# Editing a minibinder against an acyl-CoA thioesterase

The target is an acyl-CoA thioesterase from a Magnetococcales bacterium.

Target sequence: MSIVDPKNIVLKAFVMPPDLNFHGTLFGGAMLAYLDQAGAMVAQKRSKSRVFLVAMNKANFMAPSMLNDSITIYGKVAHVGNTSMTIQLEAWREDPITQEKQLSAEAEATYVSIDSNLKPWPVDR

Starting binder: QFRFIFNFLQGDLEELRKLLLRFYLYVFIQRNGLPDPSSISPEDLKKVNERVEAKYEEWKKEYEAAQ

Modelled complex:
């Protein structure tokens, strides 16, 4: 099932010039940074805790994102372990002129809930 | 550094409007080769504000639905 639902929106961004490669499309690394930021925010909300990214289990890039596109990142918790959370993520681009929406990237990322000493601790406490 | 990120989990709508204005001013300046915001005519500033309001209303609806 798609996670495309207003309740799953985590962040919105615009593609800006510093994040473009020489071809005028969003760097894959910049998209990964957006996805990680969104995944961390979901994991922090779920655990009420600071979190560390411990794995980007997959990342797929389906379509390029262009200068001035808006990006909407959807995220939801897919699995909760004792100290870990796996987050499902999708990044959707919107063309600034036509307003056409398209899946640009997807990822699955795992975060660990950490205490004040940066040690793993339970998600549910 | 011009990074536009609006946080749907912790952000607020007053911040959203400010970020959108900053973004649309930046785009207008870049597209028109202008040296700075003070060179934008009142007529063009009105057009920028209209784009800001349109996007603000669109994202406000999504933001409120997400709460």
């Amino acid at each position: 099932m798609s996670i495309v639902d207003p309740k799953n929106i985590v962040l919105k961004a615009f593609v800006m010039p510093p994040d473009l490669n020489f071809h005028g499309t969003l760097f894959g690394g910049a998209m990964l940074a957006y996805l990680d930021q969104a995944g961390a925010m979901v994991a922090q909300k779920r655990s009420k805790s600071r979190v560390f990214l411990v794995a980007m289990n997959k990342a797929n890039f389906m379509a390029p994102s262009m200068l001035n596109d808006s990006i909407t990142i959807y995220g939801k918790v897919a699995h909760v372990g004792n100290t870990s959370m796996t987050i499902q993520l999708e990044a959707w681009r919107e063309d600034p002129i036509t307003q056409e929406k398209q899946l640009s990237a997807e990822a699955e990322a795992t975060y660990v809930s950490i205490d004040s000493n940066l040690k793993p601790w339970p998600v549910d406490r | 550094q011009f990074r536009f990120i609006f946080n749907f989990l912790q952000g607020d709508l007053e911040e959203l409007r400010k970020l959108l204005l900053r973004f649309y001013l930046y785009v207008f300046i870049q597209r028109n080769g202008l040296p700075d915001p003070s060179s934008i005519s009142p007529e063009d500033l009105k057009k920028v504000n209209e784009r800001v309001e349109a996007k603000y209303e669109e994202w406000k609806k999504e933001y409120e639905a997400a709460q």

Every structure and change in binding described here comes from computer prediction, not from experiment.

## F to Y at position 4, A to V at position 66

The starting binder is our first reference. Its strand residue F4 lies against target A13 and F14, with a backbone hydrogen bond to F14, while A66, ending the second helix, only grazes target P6 and K7. With tyrosine and valine in their places, the variant ranks better and becomes the reference. Y4 keeps the backbone bond and contacts target F14 and M16, and V66 reaches target K7 and I9. Either edit could be responsible.

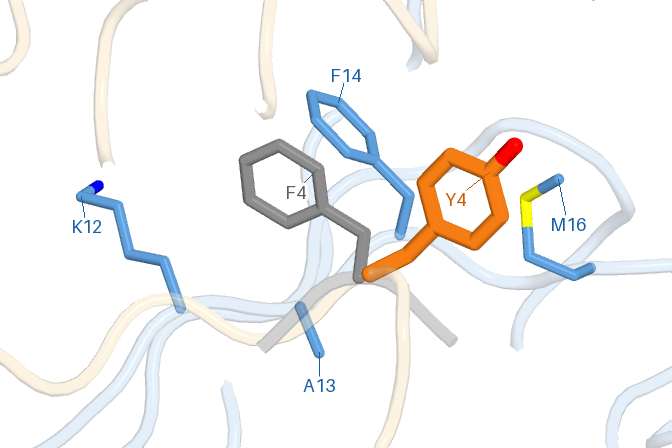
F to Y at position 4 beside target K12, A13, F14 and M16, with the old side chain gray, the new one orange and target residues blue. These views use one predicted model apiece and draw its polar contacts as dashes; the text goes by what most predictions agree on, which may be fewer bonds.

## Y to D at position 4, E to L at position 58

Aspartate replaces the ring resting on target F14 and M16, and leucine replaces a second-helix glutamate close to the like-charged target E94. Predicted affinity decreases sharply, and the reference stands. D4 gains a hydrogen bond to target Y34 but loses the packing and sits near target D19, while L58 makes no lasting contact. Trading a hydrophobic ring for a repelled charge probably outweighs any relief at position 58.

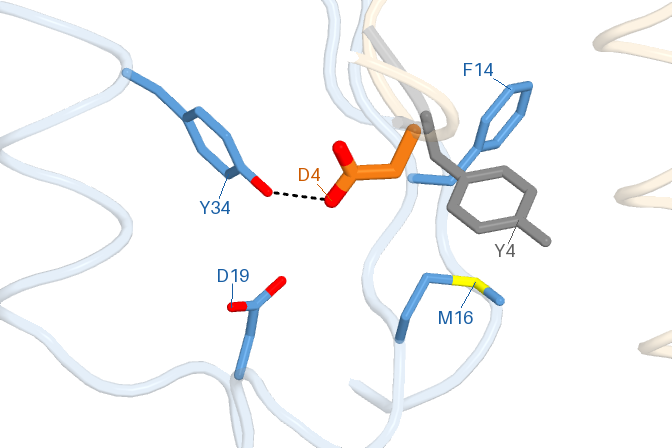
Y to D at position 4, with target F14, M16, D19 and Y34.

## V to A at position 66

Binder V66, which contacts target K7 and I9, returns to alanine. The variant underperforms in silico, so valine stays. A66 merely brushes target P6 and K7. This isolates one of the first edits and suggests that the helix end needs a side chain large enough to reach target I9.

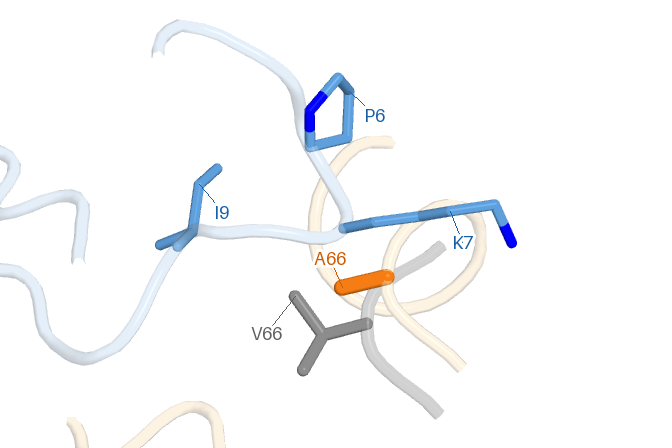
V to A at position 66, with target P6, K7 and I9.

## F to E at position 23, V to L at position 27, W to Y at position 59

In the binder's first helix, F23 covers target F14, M16 and N68, and V27 skims N68. From the second helix, W59 leans on target K12 and F14. The three replacements together are predicted to be very damaging and are dropped. L27 reaches target N68, P96 and I97, and Y59 adds a hydrogen bond to target S70, but E23 loses M16. A carboxylate against target F14 is a likely liability, though the smaller ring at 59 may also cost something.

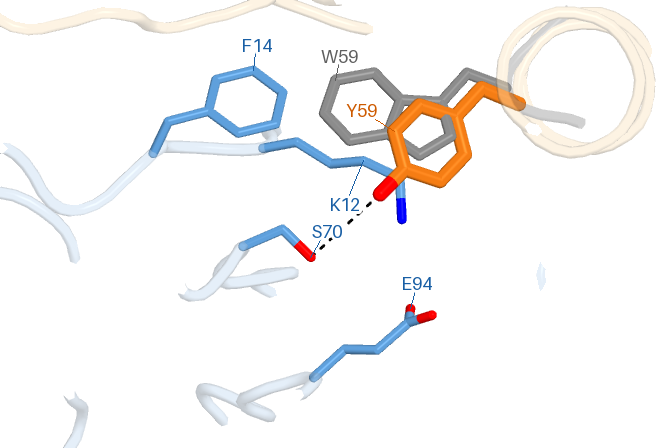
W to Y at position 59, with target K12, F14, S70 and E94.

## Y to F at position 4, L to H at position 9

Binder Y4, on target F14 and M16, loses its hydroxyl, and histidine replaces a loop leucine touching target V10, M41 and K45. The pair is predicted to be tolerated, with no real gain, so the reference is unchanged. F4 reproduces the tyrosine's contacts, and H9 exchanges target V10 for V42. The hydroxyl appears dispensable.

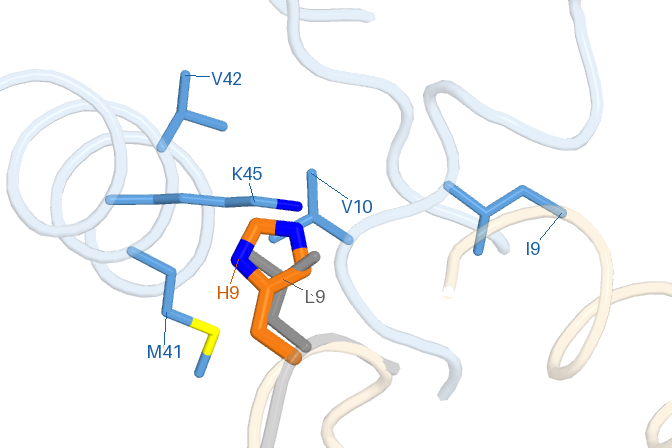
L to H at position 9, with target I9, V10, M41, V42 and K45.

## I to R at position 5, F to Y at position 23, V to A at position 66

These edits alter the binder's strand residue I5, on target L11 and Y34, along with F23, on target F14, M16 and N68, and V66, on target K7 and I9. The combination ranks worse and is set aside. R5 leaves L11 for target A13 and hydrogen-bonds to target Q37, while Y23 hydrogen-bonds to N68. Alanine at 66 is already unfavorable alone, so the other edits are hard to judge.

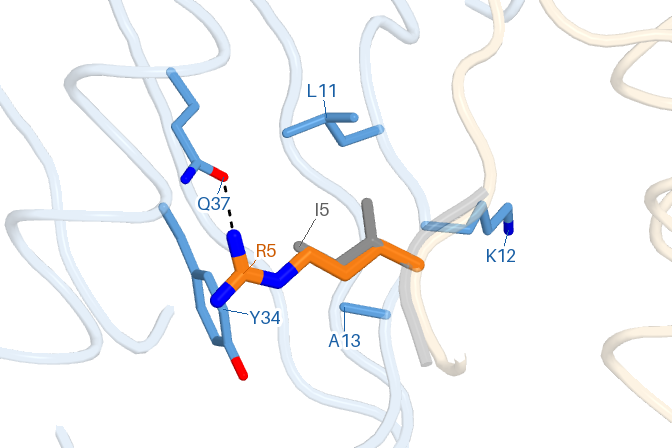
I to R at position 5, with target L11, K12, A13, Y34 and Q37.

## F to Y at position 23

Now the binder ring on target F14, M16 and N68 gains a hydroxyl with no accompanying edit. Predicted affinity increases, and this becomes the reference. Y23 still covers F14 and M16 and hydrogen-bonds to N68. Tyrosine seems suited to a hydrophobic patch with a polar rim, since it serves both.

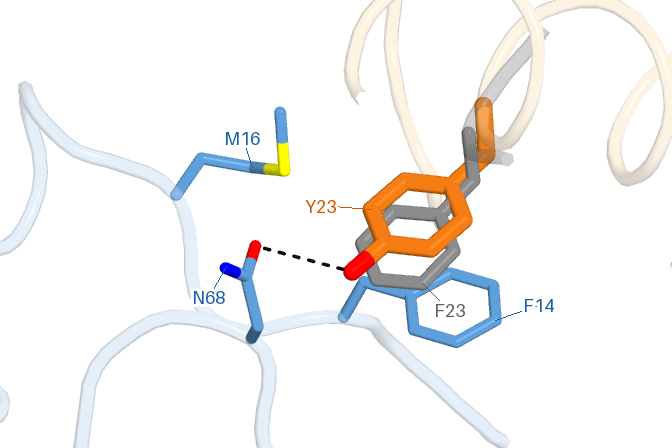
F to Y at position 23, with target F14, M16 and N68.

## I to F at position 5, A to N at position 65

Binder I5 contacts target L11 and Y34, while A65 lies at the fringe of target P6 and K7. Enlarging both is predicted to destabilize the complex, and neither edit is kept. N65 rests on P6, but F5 abandons the isoleucine's partners for target A13 and Q37. Like arginine, it may be too large to settle against L11.

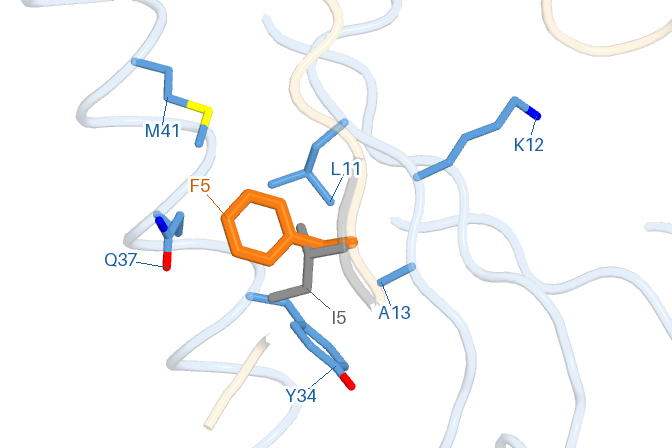
I to F at position 5, with target L11, K12, A13, Y34, Q37 and M41.

## F to S at position 6, Y to E at position 26, E to V at position 62

Binder F6 pairs its backbone with target K12, Y26 lies on target M16, and E62 touches target I9 and forms a salt bridge with K12. With all three replaced, the variant ranks far worse and is discarded. It has no reliably predicted binding arrangement, so new contacts cannot be read. Losing the rings and the salt bridge together may simply remove too much support.

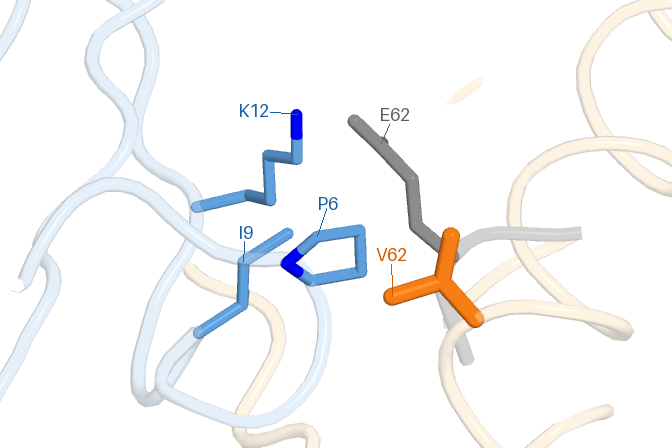
E to V at position 62, with target P6, I9 and K12.

## L to Y at position 20

Tyrosine replaces a first-helix leucine that meets target F14. The edit is predicted to be strongly damaging, and leucine stays. Y20 still touches F14, while binder Y23 shifts its hydrogen bond to the backbone of target N68. Crowding is possible, but the contacts do not explain so large a loss.

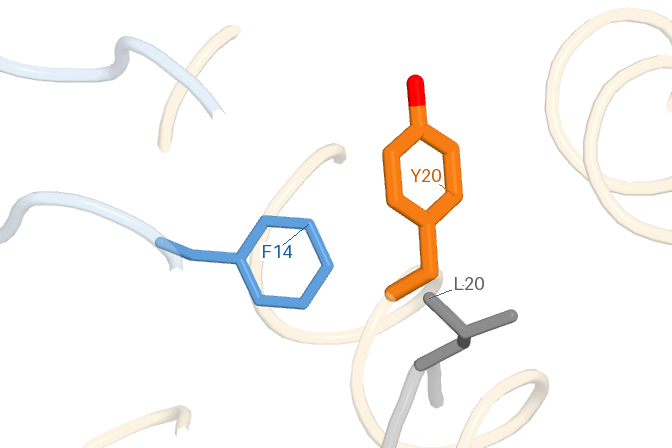
L to Y at position 20, with target F14.

## F to L at position 6

Binder F6, whose backbone bonds to target K12, becomes leucine. This variant underperforms badly in silico, leaving the reference in place. The backbone bond survives, yet binder F8, L20 and Y23 lose target L11, F14 and M16, respectively. The ring may act indirectly, holding the binder's strand and helix in position.

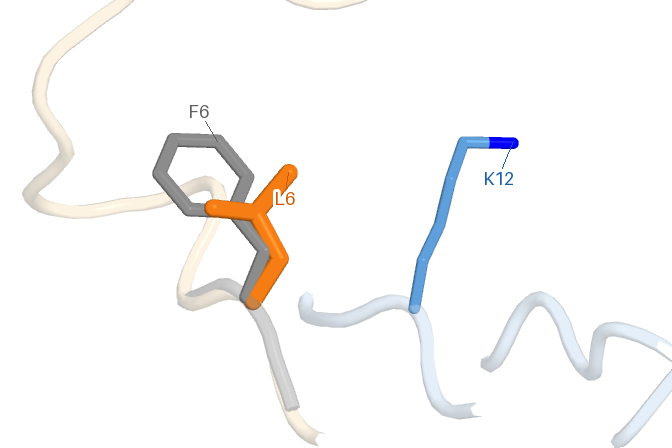
F to L at position 6, with target K12.

## F to E at position 2, Y to F at position 4, Q to R at position 30

In the reference, neither F2 in the opening loop nor Q30 in the first helix contacts the target consistently, while Y4 rests on target F14 and M16. This variant outperforms the reference in silico, and all three edits carry forward. E2 grazes M16, F4 preserves the ring contacts, and R30 lies against target P17. Arginine's reach is a plausible source of the gain, though it is not tested alone.

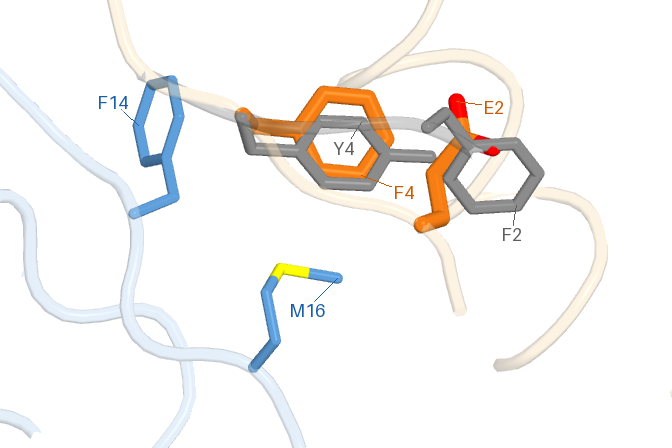
Y to F at position 4 and F to E at position 2, with target F14 and M16.

## Y to H at position 23

Histidine replaces the binder tyrosine that covers target F14 and M16 and bonds to N68. Predicted affinity decreases steeply, so tyrosine remains. H23 retains only F14, its smaller ring apparently unable to span the patch and its rim.

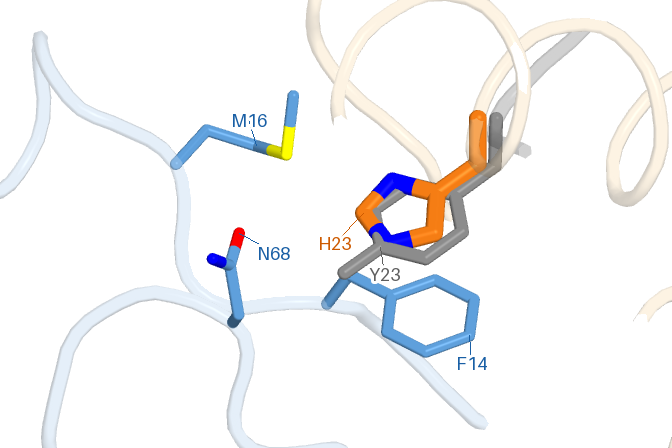
Y to H at position 23, with target F14, M16 and N68.

## I to V at position 5

Binder I5, against target L11 and Y34, is shortened by a carbon. The variant ranks about the same, and the reference keeps isoleucine. V5 loses Y34 but holds L11, which suggests that L11 is the more important partner.

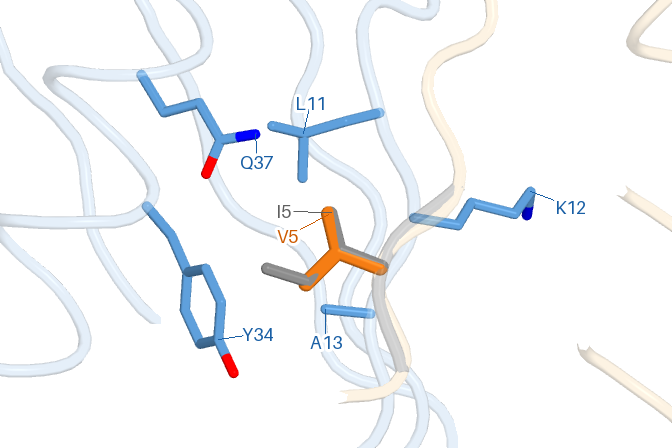
I to V at position 5, with target L11, K12, A13, Y34 and Q37.

## Y to I at position 24

Binder Y24, in the first helix, only just reaches target F14. Isoleucine here ranks worse and is not adopted. I24 has no persistent target contact, but so little is lost that the cause may lie in the binder's own packing.

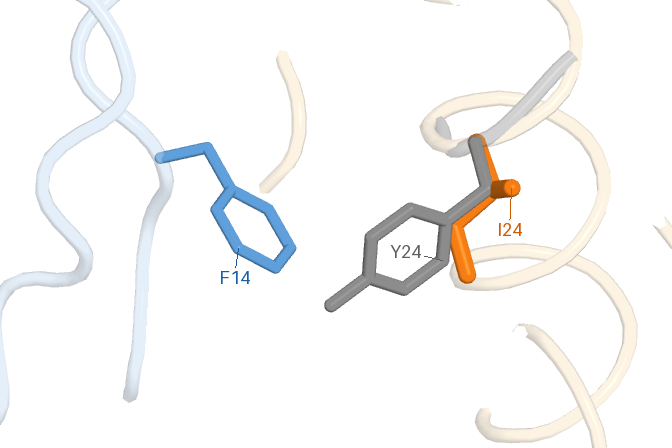
Y to I at position 24, with target F14.

## Y to F at position 23, R to Q at position 30, V to A at position 66

Three binder residues revert: Y23, on target F14, M16 and N68; R30, on target P17; and V66, on target K7 and I9. The variant is predicted to destabilize the complex greatly, and the reference holds. The N68 hydrogen bond, the P17 contact and the I9 contact all disappear. This fits the single edits at 23 and 66, while leaving arginine's share unresolved.

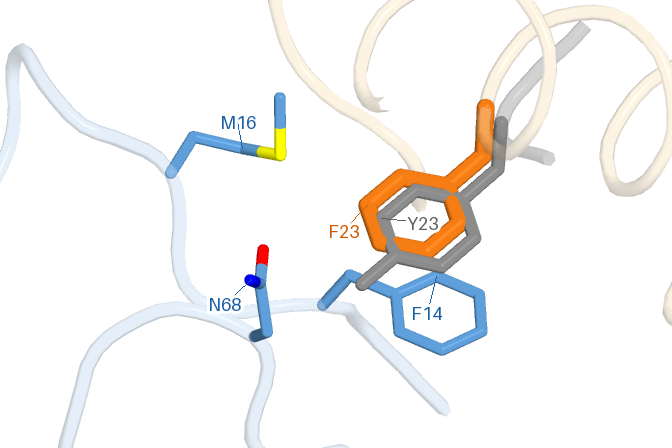
Y to F at position 23, with target F14, M16 and N68.

## Y to K at position 23, R to L at position 30, V to A at position 66

The same binder residues, facing target F14, M16 and N68, P17, and K7 and I9 in turn, become lysine, leucine and alanine. Predicted affinity decreases, and the edits are dropped. K23 keeps only F14, L30 hardly reaches P17, and A66 loses I9. Reduced packing is the likely cost, although the contacts do not explain why it is milder than with histidine alone.

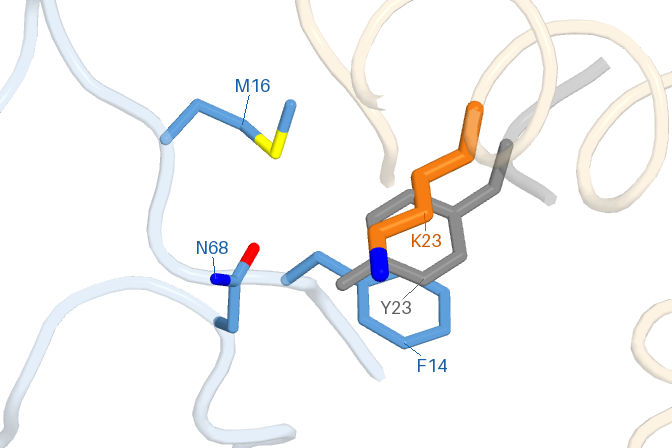
Y to K at position 23, with target F14, M16 and N68.

## F to N at position 4, Y to F at position 24

Asparagine replaces the binder ring on target F14 and M16, and Y24, marginally touching F14, loses its hydroxyl. The variant underperforms in silico and is not kept. N4 still meets M16 and adds hydrogen bonds to target Y34 and the F14 backbone, while F24 makes no stable contact. As with aspartate, polar bonds seem a poor substitute for a ring on F14, though position 24 may contribute.

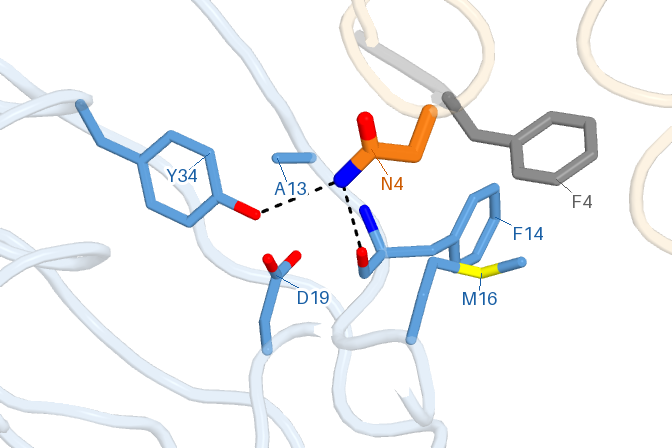
F to N at position 4, with target A13, F14, M16, D19 and Y34.

## The resulting design

The best design is the last reference, which ranks far better than the start and has a confidently predicted interface. It carries F to E at position 2, F to Y at position 23, Q to R at position 30 and A to V at position 66.

Final binder: QERFIFNFLQGDLEELRKLLLRYYLYVFIRRNGLPDPSSISPEDLKKVNERVEAKYEEWKKEYEAVQ

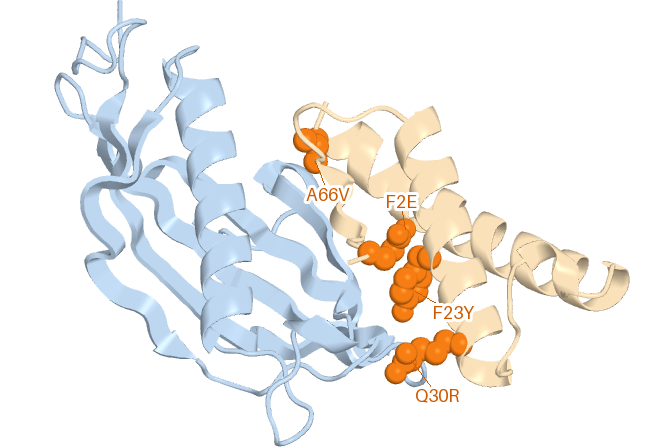
The whole final complex, with the target pale blue, the binder pale orange and side chains that differ from the start as orange spheres.

## What this target wants from a binder

The predictions favor a binder strand whose positions 4, 6 and 8 pair through the backbone with target F14, K12 and V10. Around target F14 and M16 they favor hydrophobic cover: F or Y at binder position 4, leucine at 20, and tyrosine at 23, whose hydroxyl reaches target N68. Binder position 5 suits a compact branched residue against target L11, and valine at 66 extends the interface to target K7 and I9. Binder F6 and Y24 are worth keeping despite little side-chain contact with the target.

Binder Y26 on target M16, R30 on P17, W59 on K12 and F14, and the salt bridge from E62 to K12 complete the modelled interface, though none is tested alone. The predictions disfavor histidine at 23, tyrosine at 20, leucine at 6, isoleucine at 24 and alanine at 66. Less certainly, they argue against bulky residues at 5 and against replacing the rings at 4 or 23 with small polar or charged side chains, even when new hydrogen bonds form.